Interviewer: What is the target, and where does the binder sit?

Designer: It is a metalloregulation DNA-binding stress protein from Bacillales, or possibly one domain of it. The site is a mostly helical surface toward its C-terminus, with several acidic side chains and a tryptophan. A 78-residue minibinder lays its first helix along it. All structures and binding outcomes here are computed predictions, not measurements.

Interviewer: The target sequence is: MSKLNDSLNVQLSNWSVLYIKLHHFHWYVKGPHFPVLHVKFEELYELAALKLDELAERILAIEGSPVSTMKEFLSLATIKEADKANSENDMLSATIADLQQLVKGLEETAVIAEEKANDAATADILTGQIEELQKQIWMLKSTLG

The starting binder is: QSRRQRLLDAQYALWQQRNPLLRQRNPIRHRIRDLQASGDKSGAVQAEIASLEVELAAIVAKIEGVEAALDEVERALQ

In silico complex, binder last:
Amino acid sequence: MSKLNDSLNVQLSNWSVLYIKLHHFHWYVKGPHFPVLHVKFEELYELAALKLDELAERILAIEGSPVSTMKEFLSLATIKEADKANSENDMLSATIADLQQLVKGLEETAVIAEEKANDAATADILTGQIEELQKQIWMLKSTLG
Amino acid sequence: QSRRQRLLDAQYALWQQRNPLLRQRNPIRHRIRDLQASGDKSGAVQAEIASLEVELAAIVAKIEGVEAALDEVERALQ
Repeated sequence: MSKLNDSLNVQLSNWSVLYIKLHHFHWYVKGPHFPVLHVKFEELYELAALKLDELAERILAIEGSPVSTMKEFLSLATIKEADKANSENDMLSATIADLQQLVKGLEETAVIAEEKANDAATADILTGQIEELQKQIWMLKSTLG
Repeated sequence: QSRRQRLLDAQYALWQQRNPLLRQRNPIRHRIRDLQASGDKSGAVQAEIASLEVELAAIVAKIEGVEAALDEVERALQ
């Protein structure tokens, strides 16, 4: 399997773990900012669903093999599942850290797409995901204060 | 506006500067690779590669400048 296929599967797995982790935050967030954060975590997991599907379909389009089981996602992801971080600020900080880690992974994959695979279309998809994540990181850091 | 918020705004603005530069860089890299892969060693092709390499170097220098500014902002936010 190609280096690009392997790197895309790591990022697909990161989005997939994050998708469930954001559901956990959506369900368990409590505090003075609950109405905003409850909605925000939902918006973020809806984003994760779109982005994980975008990567899986791109892997198929380049004749790769997307991973598609929870065991595979957990084995490949560098993002860790939710733990017992329960305060609003703990959840925000964990989300920011995860999004930053995902940006870094997507940047590494984009370099592979551009330099190893000569695949401009994959690199463009990854840059689009990075742009959206950078917007979300900025919004969440501004919320954290 | 707080110092922290100004740094966050600056960070986001720098990301917005870097991303279009990456999009400009990628086609130039691909064109150079295509010309090199063609096996055509003619003077005209070599001149085109040299011209593209100059353009690429200018864009990479801009990216490096933005990345250095990003590093500075990130350190200030720590």

Is L8F/R23M a binding upgrade over that start?

Designer: No, it's predicted to be a large downgrade. The binder's Leu8 originally rests against target Lys141, while its Arg23 forms salt bridges with target Asp124 and Glu131. Phenylalanine adds bulk and methionine removes the charge. This candidate has no reliable bound structure, and either mutation could be responsible. The start remains our working design, which changes only when a candidate beats it.

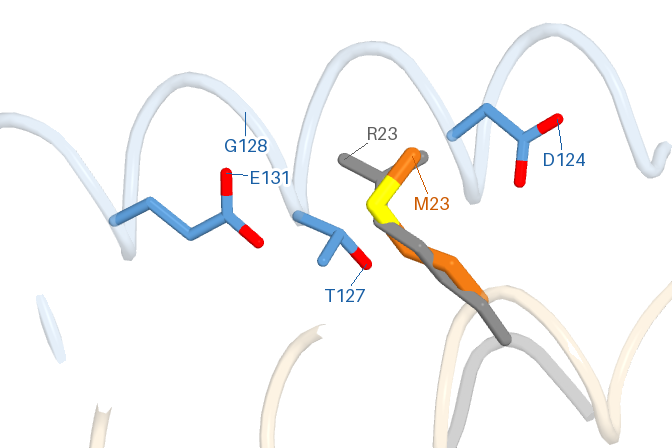
R23M is shown with the old side chain in gray, the new one in orange, and target Asp124, Thr127 and Glu131 in blue. Here and below, any dashes link polar atoms that lie close in one sampled model; the text follows the consensus of the predictions, so the two can differ.

Interviewer: Tell me if L8K compromises binding.

Designer: Yes, predicted binding is badly compromised. Lysine puts a positive charge where leucine lay against the target's Lys141, and no dependable complex emerges. Repulsion and the loss of nonpolar packing are plausible causes.

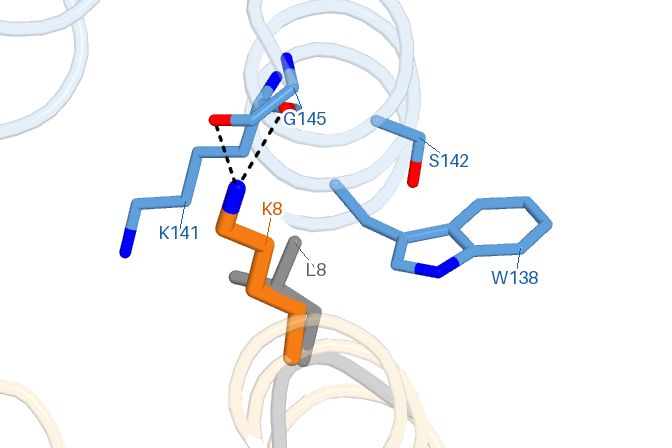
L8K is shown with target Trp138, Lys141 and Ser142.

Interviewer: Does the binder bind better with R4E/N19S?

Designer: No, about the same in the prediction. Binder Arg4 hydrogen-bonds to the backbone of target Gly145, which glutamate only grazes. Serine at 19 trades asparagine's hydrogen bond to target Gln134 for one to Glu131, so a small polar side chain seems to serve there. Neither mutation is kept.

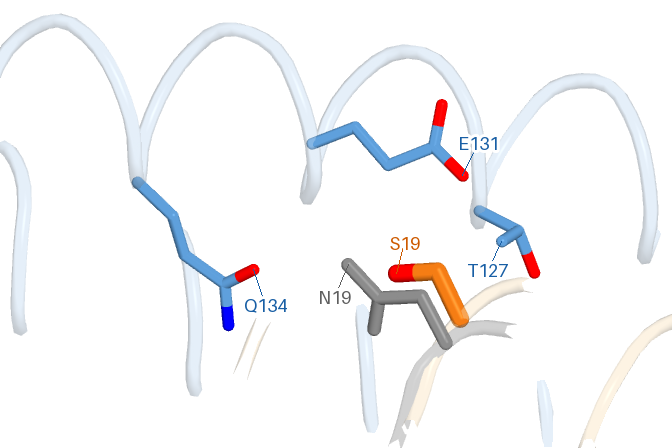
N19S is shown with target Thr127, Glu131 and Gln134.

Interviewer: Is Y12F/R18A an upgrade over the working design?

Designer: No, it's a steep computed downgrade. The binder's Tyr12 nestles against target Gln134, Lys135 and Trp138, and its Arg18 pairs with target Glu107. The mutations remove a hydroxyl and a positive charge, and the binder's placement becomes uncertain. I can't separate their effects.

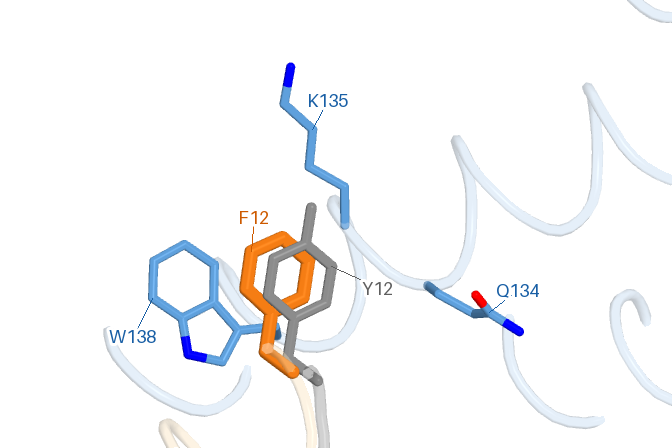
Y12F is shown with target Gln134, Lys135 and Trp138.

Interviewer: Does Y12S/R23P compromise binding?

Designer: Yes, severely, according to the prediction, which gives no trustworthy complex. Serine lacks the ring that lay against target Trp138. Proline cannot replace arginine's salt bridges to target Asp124 and Glu131, and it may also distort the helix.

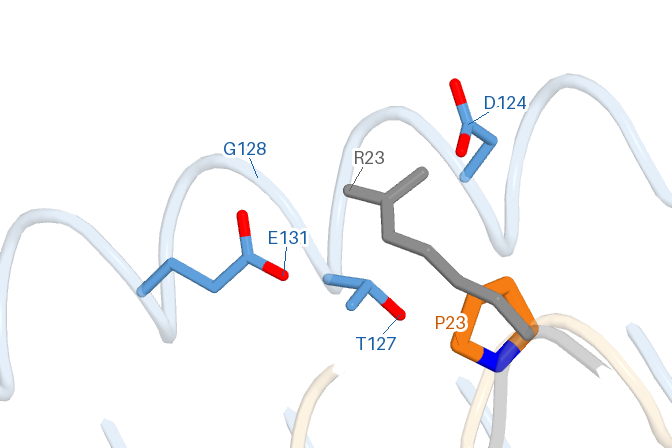
R23P is laid onto the earlier design's pose, beside target Asp124, Thr127 and Glu131.

Interviewer: Is binding better with Y12I alone?

Designer: No, it's predicted to be far worse, with no clear docking position. Isoleucine is hydrophobic, but short and branched. I infer that the surface formed by target Gln134, Lys135 and Trp138 needs something more specific to tyrosine, such as its flat shape, reach or hydroxyl.

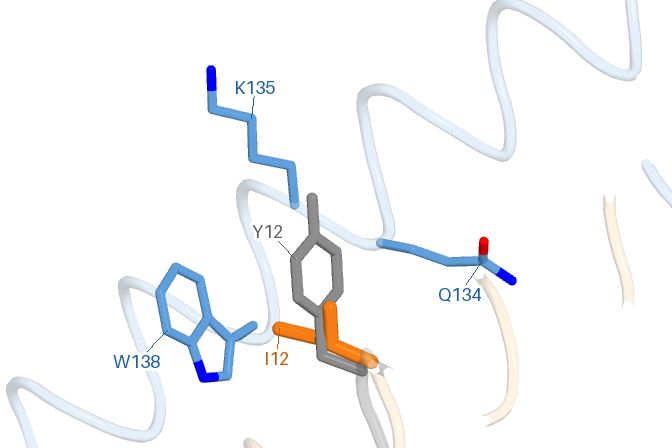
Y12I is laid onto the earlier design's pose, beside target Gln134, Lys135 and Trp138.

Interviewer: Is R4H an upgrade?

Designer: No, it's a predicted sideways move, and isn't kept. Histidine hardly reaches target Gly145 and loses arginine's hydrogen bond to that backbone. As with the earlier glutamate, the bond appears dispensable.

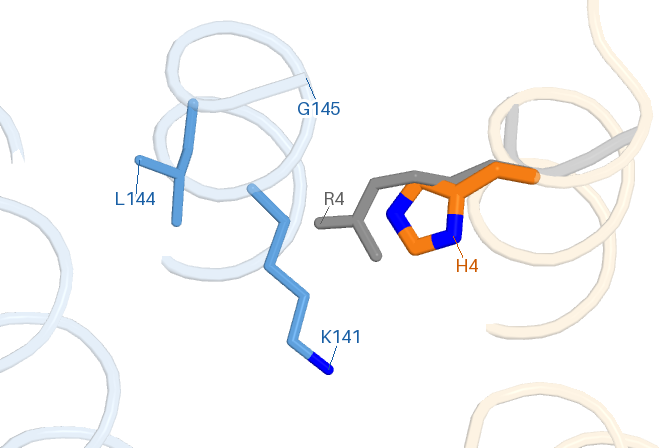
R4H is shown with target Lys141, Leu144 and Gly145.

Interviewer: Tell me if D9F/N19K compromises binding.

Designer: Yes, modelled binding falls sharply. Binder Asp9 accepts a hydrogen bond from target Trp138, which phenylalanine's side chain cannot do. Lysine brings length and charge where asparagine fitted against target Glu131 and Gln134. Either could hurt, but the new contacts are too uncertain to read.

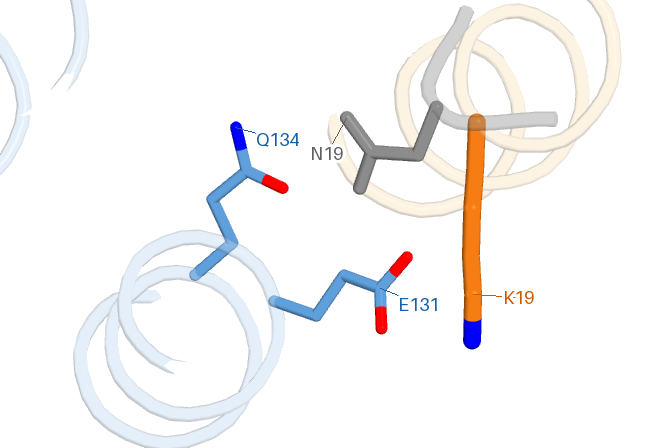
N19K is laid onto the earlier design's pose, beside target Glu131 and Gln134.

Interviewer: Does the binder do better with D9W/R29Y?

Designer: No, it's expected to bind far worse, and it finds no convincing position. Aromatic rings replace both the aspartate that bonded to target Trp138 and the arginine that paired with target Glu115. Added bulk apparently doesn't make up for those polar interactions.

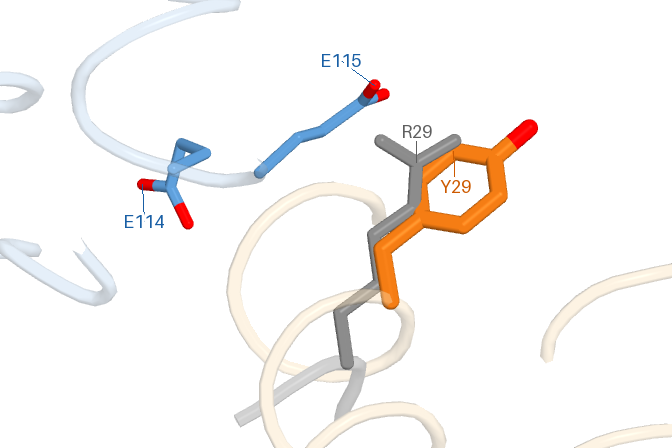
R29Y is shown with target Glu114 and Glu115.

Interviewer: Is L56V an upgrade?

Designer: Yes, it's a predicted upgrade, and it joins the working design. Position 56 is in the binder's second helix, where neither leucine nor valine keeps contact with the target. Elsewhere, binder Asn19 gains packing against target Thr127. The effect may be indirect; the contacts don't explain how it arises.

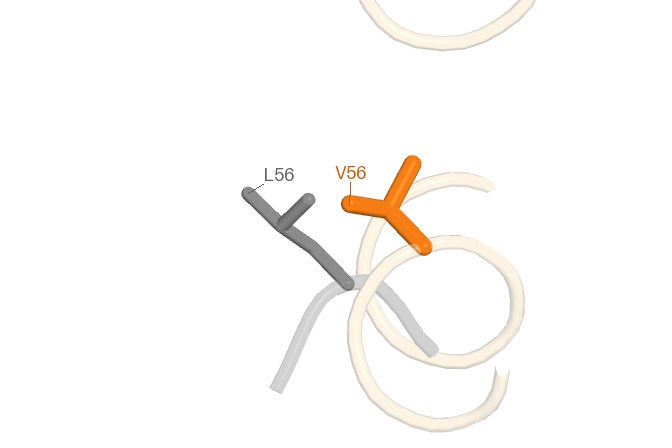
L56V is shown with no target residue close enough to draw.

Interviewer: Tell me if W15L/N19E compromises binding.

Designer: Yes, heavily in the prediction, leaving no reliable complex. The binder's Trp15 and Asn19 both meet target Gln134. Leucine offers less packing surface, and glutamate would put a negative charge beside target Glu131. Repulsion is plausible, though this pair doesn't isolate it.

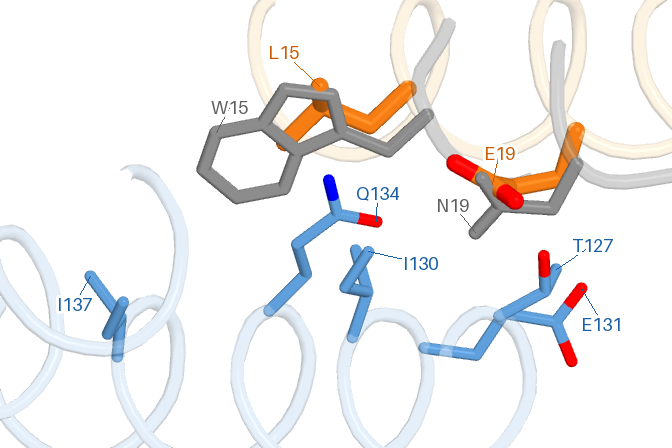
W15L/N19E is shown with target Thr127, Glu131, Gln134 and Ile137.

Interviewer: Is the target bound better with L8Q/W15S?

Designer: No, computed binding is far worse. Polar side chains replace the leucine against target Lys141 and the tryptophan against target Gln134. Lost packing may be the cause, but the binder can't be placed well enough to tell where.

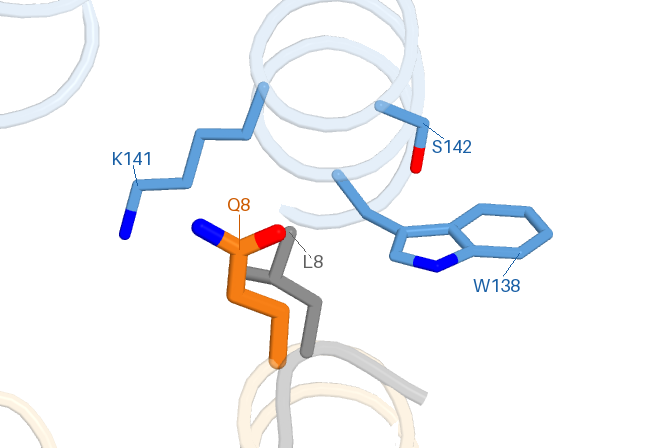
L8Q is shown with target Trp138, Lys141 and Ser142.

Interviewer: Is R23N an upgrade over the working design?

Designer: No, it's a large predicted downgrade. Binder Arg23 forms salt bridges with target Asp124 and Glu131, bonds to the Asp124 backbone and lies against Thr127. Short, neutral asparagine merely brushes Thr127 and Glu131, and binder Asn19 loses its own contact with Thr127. As a lone mutation, this is good evidence that the acidic patch favors reach and positive charge at 23.

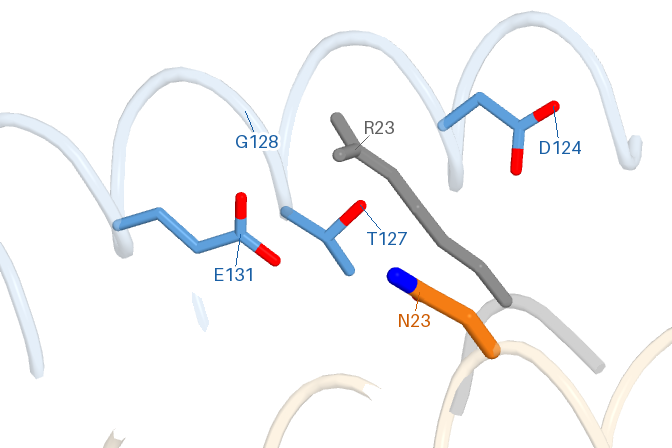
R23N is shown with target Asp124, Thr127 and Glu131.

Interviewer: Does Q5R/N19R compromise binding?

Designer: Yes, predicted binding suffers greatly, and the bound arrangement is unclear. The binder's Gln5 hydrogen-bonds to target Ser142, and its Asn19 to target Gln134. Arginine may be too long for either spot. Both candidates with a positive residue at 19 fare poorly despite the nearby target Glu131, though each carries another mutation.

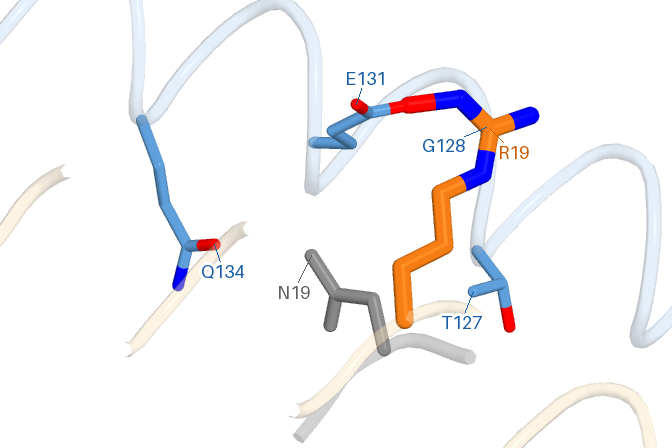
N19R is shown with target Thr127, Glu131 and Gln134.

Interviewer: Does the binder bind better with Y12F/R33Y?

Designer: No, far worse as modelled. Phenylalanine retains the packing against target Gln134, Lys135 and Trp138. Binder Arg33 has a salt bridge to target Glu114 and hydrogen bonds to its backbone and to Asn118, whereas tyrosine only leans on Asn118. The visible loss is at 33, but the missing hydroxyl at 12 could matter too.

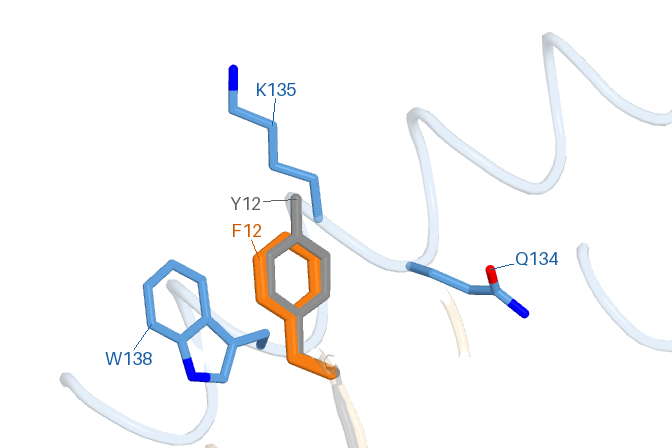
Y12F is shown beside target Gln134, Lys135 and Trp138.

Interviewer: Is A13P/H30K an upgrade?

Designer: Yes, it's a computed upgrade, and both mutations carry forward. Binder His30 hydrogen-bonds to and rests on Asn118, in a target loop. Lysine instead bonds to that residue's backbone and lies against target Ala120. The binder's Asp34 gains a hydrogen bond to target Asn118 and its Arg23 adds packing on Asp124, while its Arg4 and Asn19 lose packing on target Gly145 and Glu131, respectively. Lysine's flexibility may suit the loop, but binder Pro13, despite having no steady target contact, could contribute by reshaping the helix.

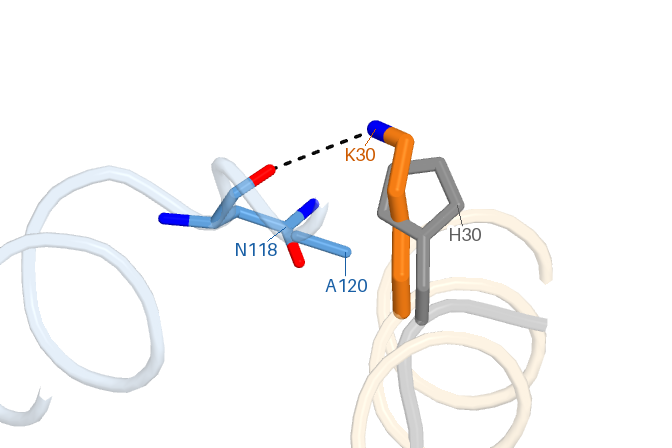
H30K is shown with target Asn118 and Ala120.

Interviewer: Tell me if Y12F/R25K compromises binding.

Designer: Yes, the predicted loss is large. Phenylalanine again keeps tyrosine's packing partners, and lysine at 25 gives up only a glancing contact with target Glu114. Binder Arg18 gains a salt bridge to target Glu107, but binder Lys30 loses its backbone bond to Asn118, and binder Arg23 its packing on Asp124. Every candidate with Y12F has fared badly, which hints that the hydroxyl matters, but the mutation is never alone and its own contacts don't show why.

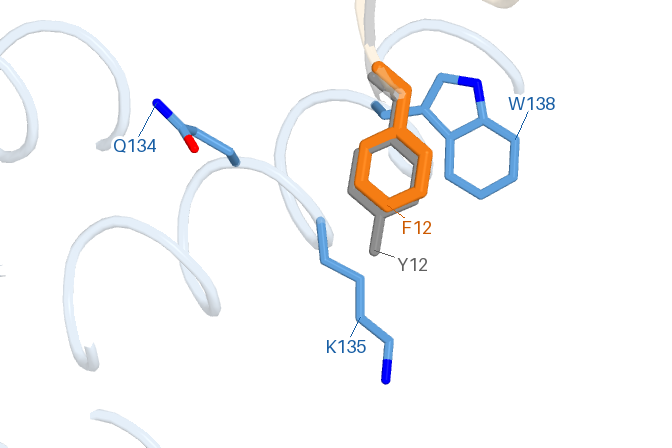
Y12F is shown near target Gln134, Lys135 and Trp138.

Interviewer: Is binding better with W15Q/P20S?

Designer: Yes, it's predicted to be far better, and this becomes the working design. Glutamine lies against target Gln134 as tryptophan did. The binder's Gln16 and Asn19 gain packing on target Glu131 and its Arg18 pairs with Glu107, although its Arg23 loses packing on Asp124. Neither residue at 20 steadily touches the target. Replacing proline restores a backbone hydrogen-bond donor and might help the helix settle, but the gain belongs to the pair.

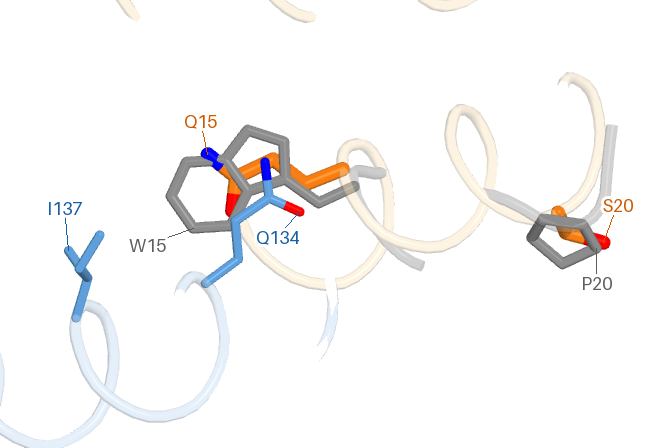
W15Q/P20S is shown with target Gln134 and Ile137.

Interviewer: Is Q15W/Q16R an upgrade?

Designer: No, it's a sideways move in the prediction, so it isn't kept. Tryptophan contacts target Ile137 as well as Gln134. Arginine at 16 turns packing on target Glu131 into a salt bridge, while binder Asn19 loses its packing there. Since tryptophan returns without evident cost, P20S may explain the earlier gain, unless Q16R masks a penalty.

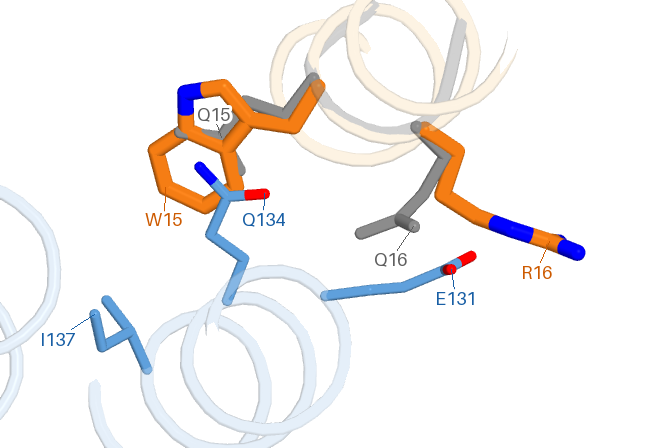
Q15W/Q16R is shown with target Glu131, Gln134 and Ile137.

Interviewer: Which design is best overall?

Designer: The one carrying A13P/W15Q/P20S/H30K/L56V. It is predicted to bind far better than the start, with a confidently modelled interface. Its sequence is: QSRRQRLLDAQYPLQQQRNSLLRQRNPIRKRIRDLQASGDKSGAVQAEIASLEVEVAAIVAKIEGVEAALDEVERALQ

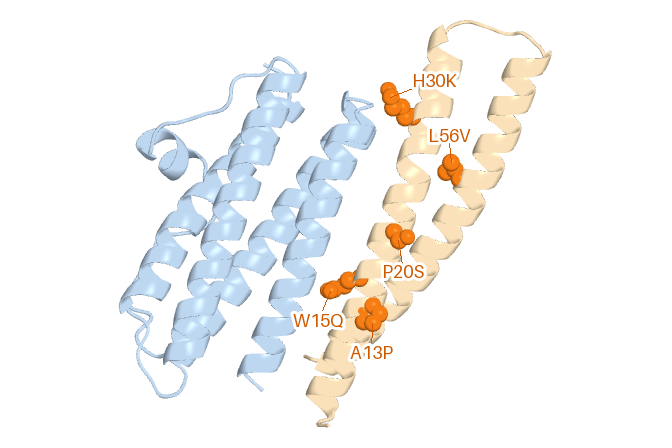
The whole final complex is shown with the target in pale blue, the binder in pale orange, and side chains that differ from the start as orange spheres.

Interviewer: What does this target want from a binder?

Designer: The predictions favor a long helix that combines packing near target Trp138 with positive charges facing the acidic residues. The clearest binder preferences are nonpolar leucine at 8 against target Lys141, tyrosine at 12 against target Gln134, Lys135 and Trp138, and arginine at 23 reaching target Asp124 and Glu131. Lysine at 8, isoleucine at 12 and asparagine at 23 each sharply weaken predicted binding.

With less certainty, because the mutations come in pairs, they favor a small, neutral polar residue at binder position 19, hydrogen-bonding side chains at 5 and 9, and lysine at 30 for the target's loop. They also favor keeping binder Arg18 opposite target Glu107, and binder Arg29 and Arg33 opposite target Glu114. Binder position 4 is tolerant, and 15 accepts glutamine or tryptophan. Away from direct contact, valine at 56 helps, and serine at 20 may.

On the same paired evidence, the predictions argue against charge at 19, aromatics in place of the charged residues at 9, 29 and 33, and removing the hydroxyl from the binder's Tyr12.